Reading an antibody interface with orotate phosphoribosyltransferase

The starting design is an antibody Fv that sits against orotate phosphoribosyltransferase from Streptomyces avermitilis, using loops from both its chains.

Target: MDDVRGALLQQIKDKAVVHGKVTLSSGLEADYYVDLRRITLDGEAAPLVGQVLLDLTADLDFDAVGGLTMGADPVAAAMLHAAAARGRRLDAFVVRKAAKAHGLQRRVEGPEIKGRRVLVVEDTSTTGGSPLTAVEAVREAGAEVVGVATIVDRATGAAEKIEAGAGVPYRFAYDKDELGLD

Starting design: VH: EVQLVESGGGLVQPGRSLRLSCTASGFTLIFADISWVRQAPGKGLEWVAEIEGYFKFYHTEYAESVKGRFTISRDDSKSIVYLQMNSLRTEDTALYYCTRFPGEEVMIFPPGDLYKSVWGKGTTVTVSS VL: DIQMTQSPSSVSASVGDRVTITCRASQSVNDWLNWYQQKPGKAPKLLIYAADKLQSGVPSRFSGSGSGTDFTLTISSLQPEDFASYFCQQDLWYPYTFGGGTKVEME

Computed backbone of the complex, before any changes:
Amino acid sequence: MDDVRGALLQQIKDKAVVHGKVTLSSGLEADYYVDLRRITLDGEAAPLVGQVLLDLTADLDFDAVGGLTMGADPVAAAMLHAAAARGRRLDAFVVRKAAKAHGLQRRVEGPEIKGRRVLVVEDTSTTGGSPLTAVEAVREAGAEVVGVATIVDRATGAAEKIEAGAGVPYRFAYDKDELGLD
Amino acid sequence: EVQLVESGGGLVQPGRSLRLSCTASGFTLIFADISWVRQAPGKGLEWVAEIEGYFKFYHTEYAESVKGRFTISRDDSKSIVYLQMNSLRTEDTALYYCTRFPGEEVMIFPPGDLYKSVWGKGTTVTVSS
Amino acid sequence: DIQMTQSPSSVSASVGDRVTITCRASQSVNDWLNWYQQKPGKAPKLLIYAADKLQSGVPSRFSGSGSGTDFTLTISSLQPEDFASYFCQQDLWYPYTFGGGTKVEME
Repeated sequence: MDDVRGALLQQIKDKAVVHGKVTLSSGLEADYYVDLRRITLDGEAAPLVGQVLLDLTADLDFDAVGGLTMGADPVAAAMLHAAAARGRRLDAFVVRKAAKAHGLQRRVEGPEIKGRRVLVVEDTSTTGGSPLTAVEAVREAGAEVVGVATIVDRATGAAEKIEAGAGVPYRFAYDKDELGLD
Repeated sequence: EVQLVESGGGLVQPGRSLRLSCTASGFTLIFADISWVRQAPGKGLEWVAEIEGYFKFYHTEYAESVKGRFTISRDDSKSIVYLQMNSLRTEDTALYYCTRFPGEEVMIFPPGDLYKSVWGKGTTVTVSS
Repeated sequence: DIQMTQSPSSVSASVGDRVTITCRASQSVNDWLNWYQQKPGKAPKLLIYAADKLQSGVPSRFSGSGSGTDFTLTISSLQPEDFASYFCQQDLWYPYTFGGGTKVEME
């Protein structure tokens, strides 16, 4: 009876929370930050990310997953591999903020998503801006966005902004209270 | 006080090089996306380059007019962003600002920082024979 | 590249006037549109971010509206310190781009 969600939570607590003083550009001070790259690129934790996010989104109907590079790319790949292990075909895609310079104005890379139902992912978002950027690019490419999912929600209003701006469900695996963060 | 201060401008001949520095104080630079924006005399604003912060893997982007000639870089331990300007042309003559545009930090901090715009006072680059 | 077409290029106005400046993006920038004020010899100062959000410390006579491709900055009652140049800017897609500017000057 292994709880994959509980295992990933412990990995985040052990590896992703970095203690130390940081001074934000507003002048506010924080005693920590969370670096989810220490999880999404970790060989032990990354497979758990894929499993947790597939379970989190099990009621949504999509066949491709992706988001704004580079934070979303390991998350999408983890979900792709976890889906394959379950016998499910799930493609990944990448959204870039800059078009290729060689005369093509493409912001979405990977398998074609036009006409498909897709999930947009990120490791986290403070205000919802990065997920919404990805939603805009994906819709411009002709896909239907069925939801947005993140690993960690910071309780900073991202959920409301994403749902209002995208008109789709927003899901997250953990909030800051579960991480034991102030 | 949160500040960005530019330095390193001057008069140079076409074809030469110059390195600008943008020194950050009053905040932790490593997480910030920093741009260079220039303004030719009597002209509008032109974005030149950006270097994104730690959580965006230090990604860099350039305006087409400077691509291949200019390089943006950062030394977060010194709280400095650099603009290396090679093969300078007369049309590169401008007041160069470093700035942080309003935006989102994608990693977890306490809220309140995400829409702050910070601009330096600029440093003048003149490219003339 | 996303072109930002700003109009008018200049406005002659008097204190107390309502001033409206428009900005059109060549492609949708959603609400990722900023407005700046710039006085001679000074760095730009942020007034409005995210199309309609007022920056802290900016007087409430400034307002922004619009989304997608069409945006407006409004000064409801022009004050003496508002004679300056104004720029719109998108920061959704690289390269970031600015409008050509609008100089608001005393009639």

Every structure and binding effect here is computed rather than measured. Binder residues carry H: (heavy) or L: (light), target residues have no prefix, and numbering is sequential along each chain.

CDR-H1 lies along the target from Val22 to Ser25, while the rings of CDR-H2 meet Tyr33, Asp35, Arg37 and Met70. CDR-H3 reaches Leu24, Arg154 and the loop around Thr127. CDR-L3 covers Lys97 and the helix bearing Thr133.

1. Is predicted binding increased, decreased or unchanged by H:F109V with L:Y94G? Essentially unchanged. H:Phe109 rests against Val22, Leu24, Ala30 and Tyr33, of which valine keeps only Leu24 and Tyr33. Glycine gives up most of L:Tyr94's contact with Lys97 and Ala98. New contacts elsewhere, including H:Glu52 against Lys97, may compensate. The starting design stays.

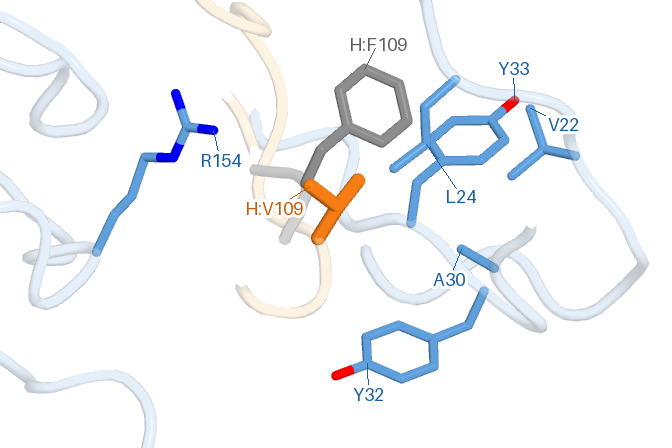
H:F109V near Val22, Leu24 and Tyr33, with the old side chain gray, the new one orange and target residues blue. These views use one predicted model apiece and draw its polar contacts as dashes; the description keeps to bonds found in a majority of the models.

2. Is H:F57E an upgrade? No, a large predicted downgrade. H:Phe57 lies against Arg37 and Met70, whereas the mutant cannot be placed reliably. Glutamate might seem a natural partner for arginine, but this patch probably needs a broad nonpolar face.

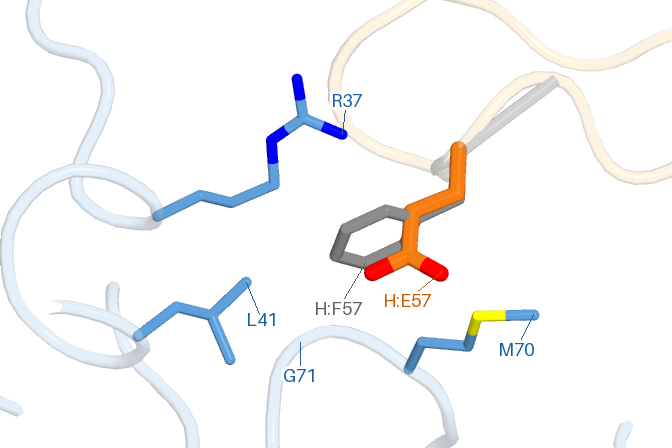
H:F57E, overlaid on the earlier pose, near Arg37, Leu41 and Met70.

3. Up, down or flat: predicted binding after H:T28H? Far down. H:Thr28 nestles against Thr23 and hydrogen-bonds to its backbone, partly through its own main chain. Histidine leaves the pose uncertain, perhaps because its ring prevents so close an approach to the strand.

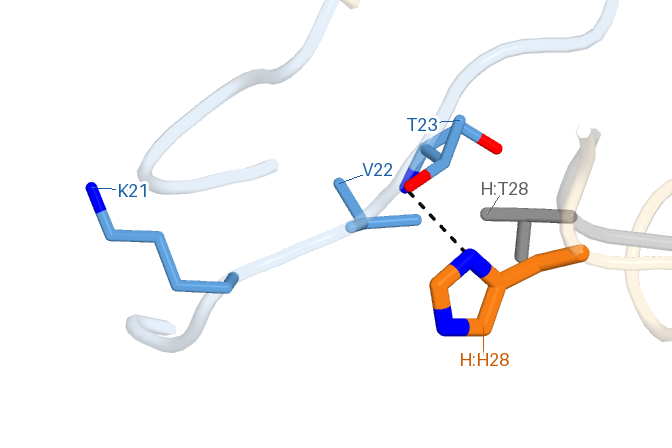
H:T28H beside Lys21, Val22 and Thr23.

4. Does H:F55Y with L:N30D increase predicted binding, decrease it or leave it unchanged? It decreases it sharply. H:Phe55 presses on Tyr33 and Asp35, and L:Asn30 grazes Glu136; the mutant has no dependable pose. The added hydroxyl could crowd its neighbors, or aspartate could repel Glu136, but the effects cannot be separated.

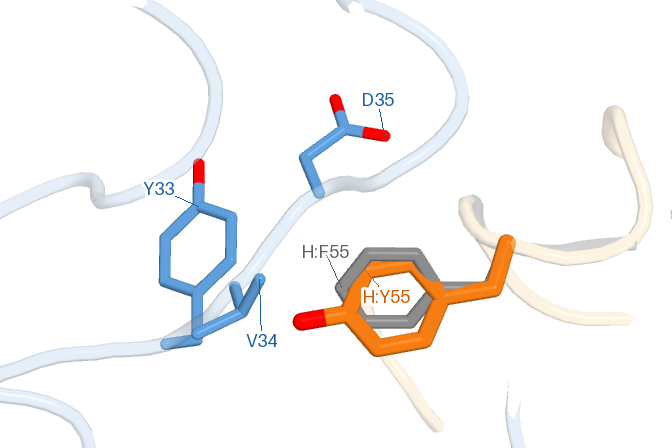
H:F55Y, overlaid on the earlier pose, near Tyr33, Val34 and Asp35.

5. Is L:Y96T an upgrade? No, a steep predicted downgrade. L:Tyr96 both leans on Lys97 and hydrogen-bonds to it. Threonine also has a hydroxyl but is probably too short to deliver it there, and no convincing complex emerges.

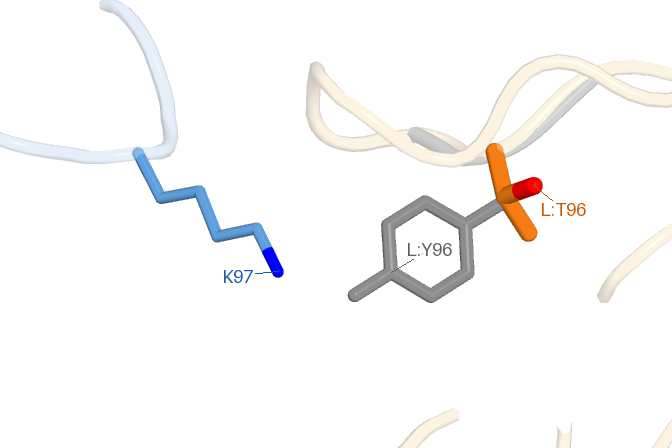
L:Y96T, overlaid on the earlier pose, beside Lys97.

6. Up, down or flat: expected binding after H:I108E? Down, by a lot. H:Ile108 tucks against Val34, Val152 and Arg154, while the mutant's placement is unreliable. Burying a charge beside valines likely costs more than the nearby arginine can repay.

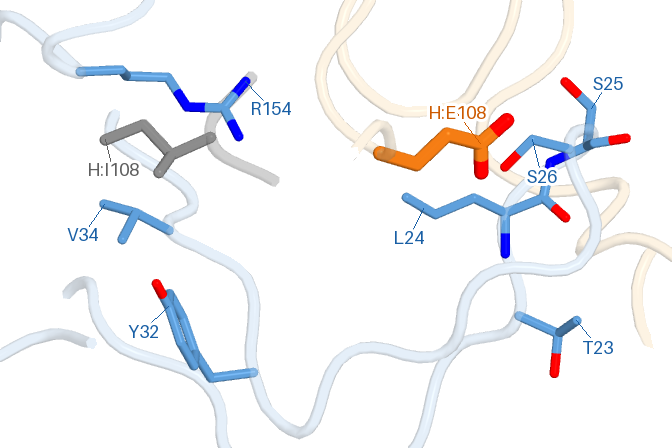
H:I108E, overlaid on the earlier pose, near Leu24, Val34 and Arg154.

7. Is modelled binding increased, decreased or unchanged by H:F31V with H:Y115R? Greatly decreased. H:Phe31 covers Val22 and Tyr33, and H:Tyr115 rests on Thr127. With both rings gone, there is no trustworthy pose. Valine's shorter reach, arginine's charge or both could be responsible. The starting design is still the best design so far.

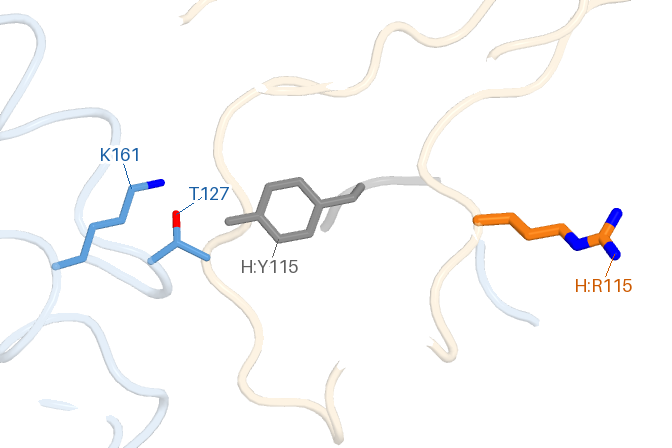
H:Y115R, overlaid on the earlier pose, near Thr127 and Lys161.

8. Is H:M107G an upgrade? Yes, a large predicted upgrade. H:Met107 hydrogen-bonds to Arg154 through its backbone, and glycine does the same. Nearby, H:Glu104 gains packing against Thr126, and H:Glu105 gains a hydrogen bond to Ser25. Shedding a bulky side chain with no steady contact of its own may let the loop settle more comfortably. This replacement is carried forward.

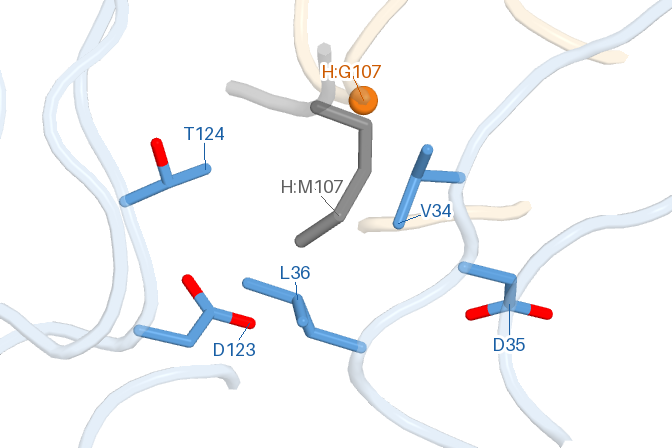
H:M107G near Val34, Asp35, Asp123 and Thr124.

9. Up, down or flat: predicted binding after L:W93V? Sharply down. L:Trp93 spans Lys97, Arg107, Thr133, Glu136 and Ala137, while valine only brushes Lys97, Arg107 and Thr133. The hydrogen bond from L:Ser28 to Glu136 also disappears. A small side chain apparently cannot bridge these loops and the helix.

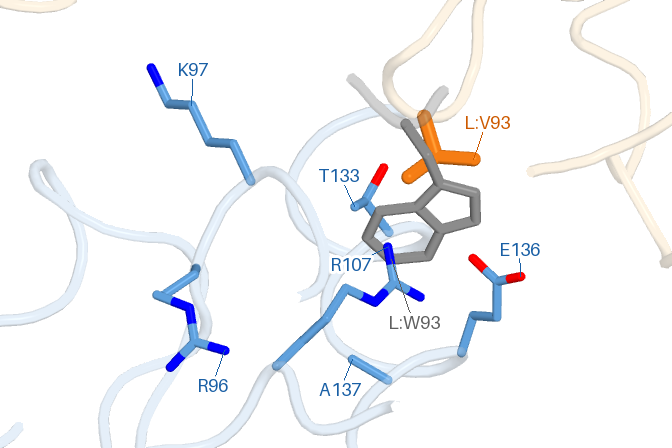
L:W93V among Lys97, Arg107, Thr133 and Ala137.

10. Is computed binding increased, decreased or unchanged by H:F27V? Decreased. In the best design so far, H:Phe27 touches Thr23 and Ser25; valine reaches only Ser25. H:Glu104 also loses contacts with Ser125 and Thr126, suggesting that the ring helps seat more than its own loop.

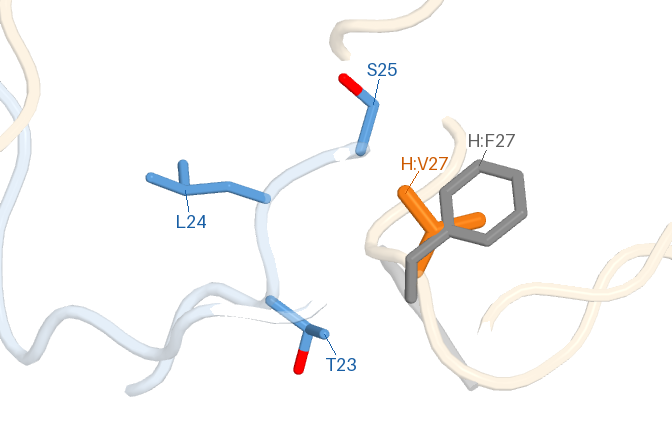
H:F27V beside Thr23, Leu24 and Ser25.

11. Is L:W93Y an upgrade? No, a major predicted downgrade. Tryptophan's spread from Lys97 to Ala137 gives way to an uncertain pose. Since valine also fares badly, the site seems to need the size and shape of tryptophan's fused rings, beyond being merely nonpolar or aromatic.

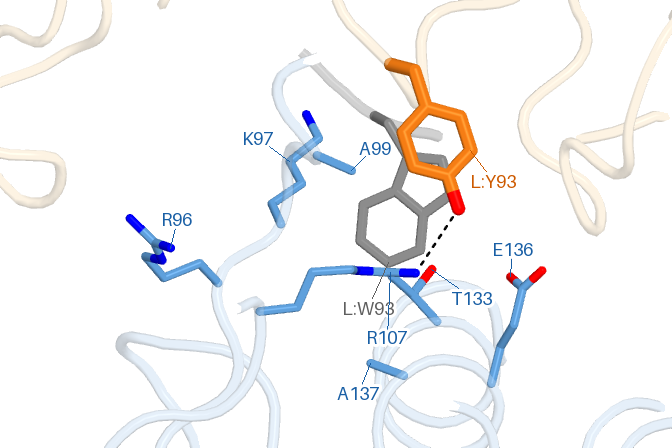
L:W93Y among Lys97, Arg107, Thr133 and Glu136.

12. Up, down or flat: modelled binding after H:P111W with L:Y96E? Far down. H:Pro111 only skims the target, and tryptophan adds packing against Leu28. Glutamate, however, loses L:Tyr96's hydrogen bond to Lys97 and finds no lasting partner despite its opposite charge. That loss echoes L:Y96T, though the tryptophan may also contribute.

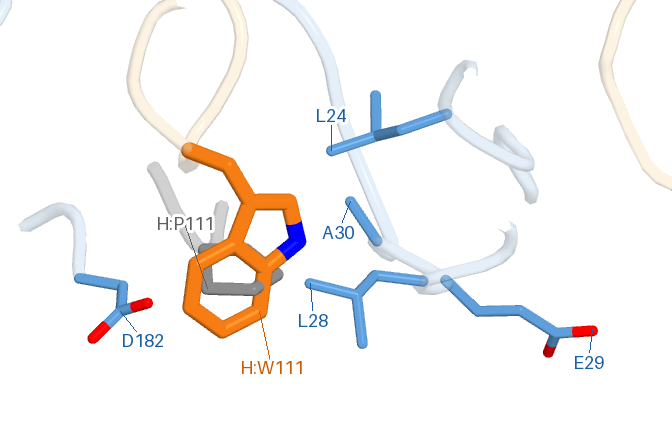
H:P111W near Leu24, Leu28 and Asp182.

13. Is predicted binding increased, decreased or unchanged by H:A32Q with L:N30L? Increased. H:Ala32 has no steady contact, and glutamine just reaches Ser25. Where L:Asn30 grazes Leu132 and Glu136, leucine settles against both, plausibly matching the helix's leucine and the carbon stem of its glutamate. Neither replacement is tested alone, so the credit remains open. Both are carried forward.

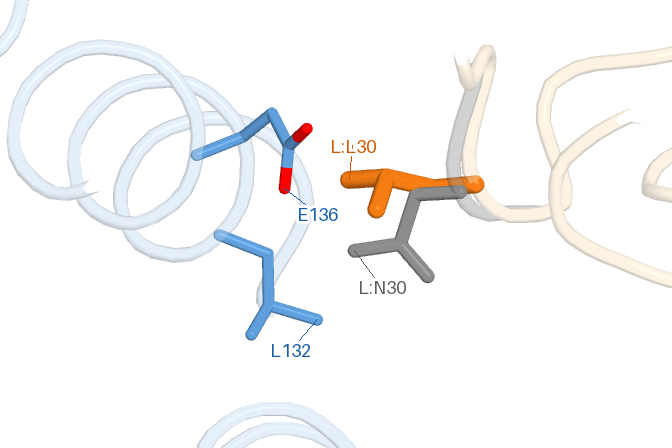
L:N30L beside Leu132 and Glu136.

14. Is H:Y115H an upgrade? No, more of a predicted sidegrade. H:Tyr115 lies against Thr127, which histidine hardly touches, so this packing seems to matter little. That does not settle the earlier H:F31V and H:Y115R result, because arginine differs in length and charge. Tyrosine stays.

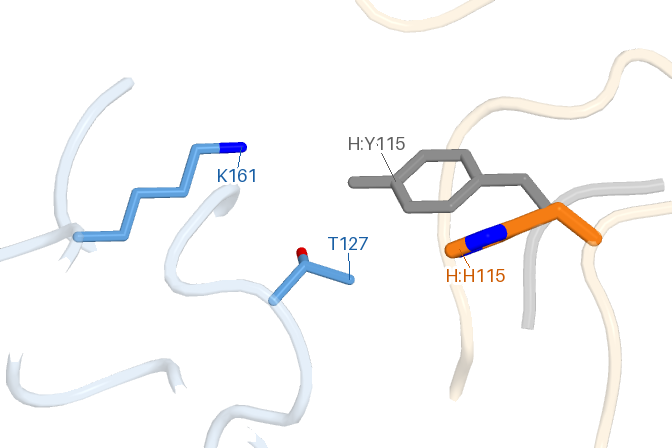
H:Y115H near Thr127 and Lys161.

15. Up, down or flat: expected binding after L:Y94A? Steeply down. In the best design so far, L:Tyr94 covers Lys97 and Ala98 and shares a backbone hydrogen bond with Lys97. Alanine keeps only glancing contact, and a new salt bridge from H:Glu52 to Lys97 does not rescue it. Yet L:Y94G is tolerated alongside H:F109V in the starting design, which lacks that backbone bond. The ring's value may depend on context, though the contacts do not fully explain the difference.

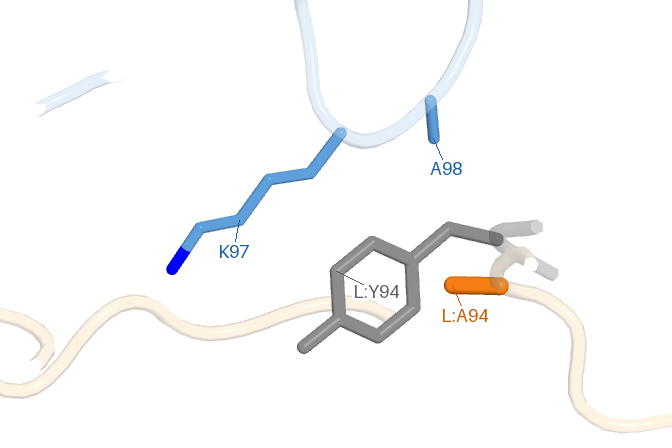
L:Y94A beside Lys97 and Ala98.

16. Is computed binding increased, decreased or unchanged by L:L92I? Increased. Both side chains rest on Thr133. The backbone hydrogen bond from L:Leu92 to Lys97 goes, while L:Gln27 gains one to Arg107. Branching closer to the backbone may adjust the loop, but this trade offers no clear explanation. The replacement is kept.

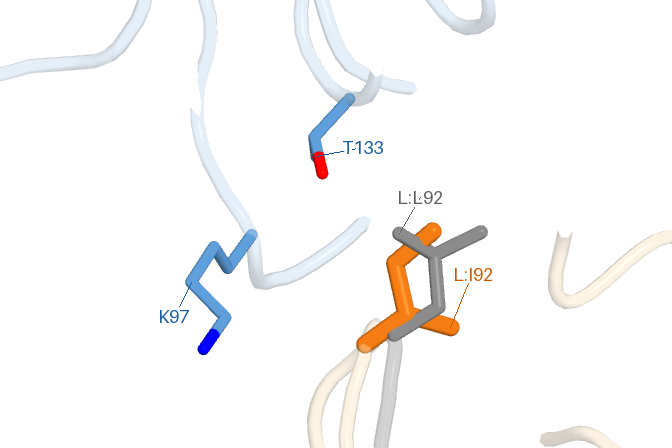
L:L92I near Lys97 and Thr133.

The best design overall combines H:A32Q, H:M107G, L:N30L and L:L92I. It is predicted to bind far better than the start, with a confidently modelled interface.

Final design: VH: EVQLVESGGGLVQPGRSLRLSCTASGFTLIFQDISWVRQAPGKGLEWVAEIEGYFKFYHTEYAESVKGRFTISRDDSKSIVYLQMNSLRTEDTALYYCTRFPGEEVGIFPPGDLYKSVWGKGTTVTVSS VL: DIQMTQSPSSVSASVGDRVTITCRASQSVLDWLNWYQQKPGKAPKLLIYAADKLQSGVPSRFSGSGSGTDFTLTISSLQPEDFASYFCQQDIWYPYTFGGGTKVEME

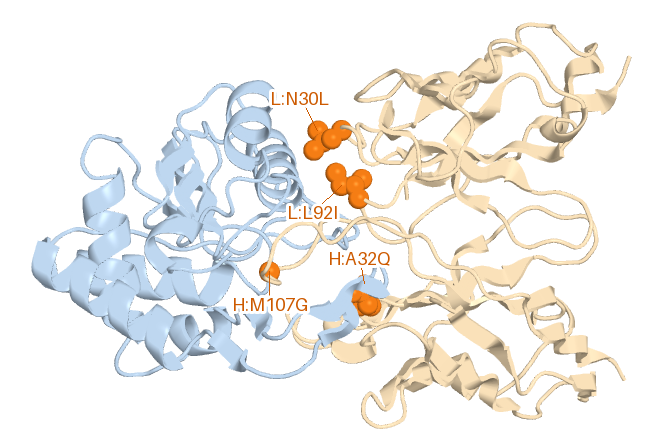
The whole final complex, with the target pale blue, the binder pale orange and side chains that differ from the start as orange spheres.

What does this target want from a binder? On the light chain, the predictions favor tryptophan at L:93 to bridge loops and helix, with tyrosines at L:96 and, in the later setting, L:94 around Lys97. Nonpolar side chains suit the helix: isoleucine at L:92, and leucine at L:30 when paired with glutamine at H:32.

On the heavy chain, they favor phenylalanine at H:27 and H:57, compact threonine at H:28 against Thr23, and glycine at H:107 beside nonpolar isoleucine at H:108. The rings at H:31 and H:55 look worth keeping, although that evidence comes from paired replacements. H:109 and H:115 appear more tolerant.

The predictions argue against putting glutamate on nonpolar contacts just because a positive residue is near, adding bulk at H:28, or shrinking the rings around Lys97.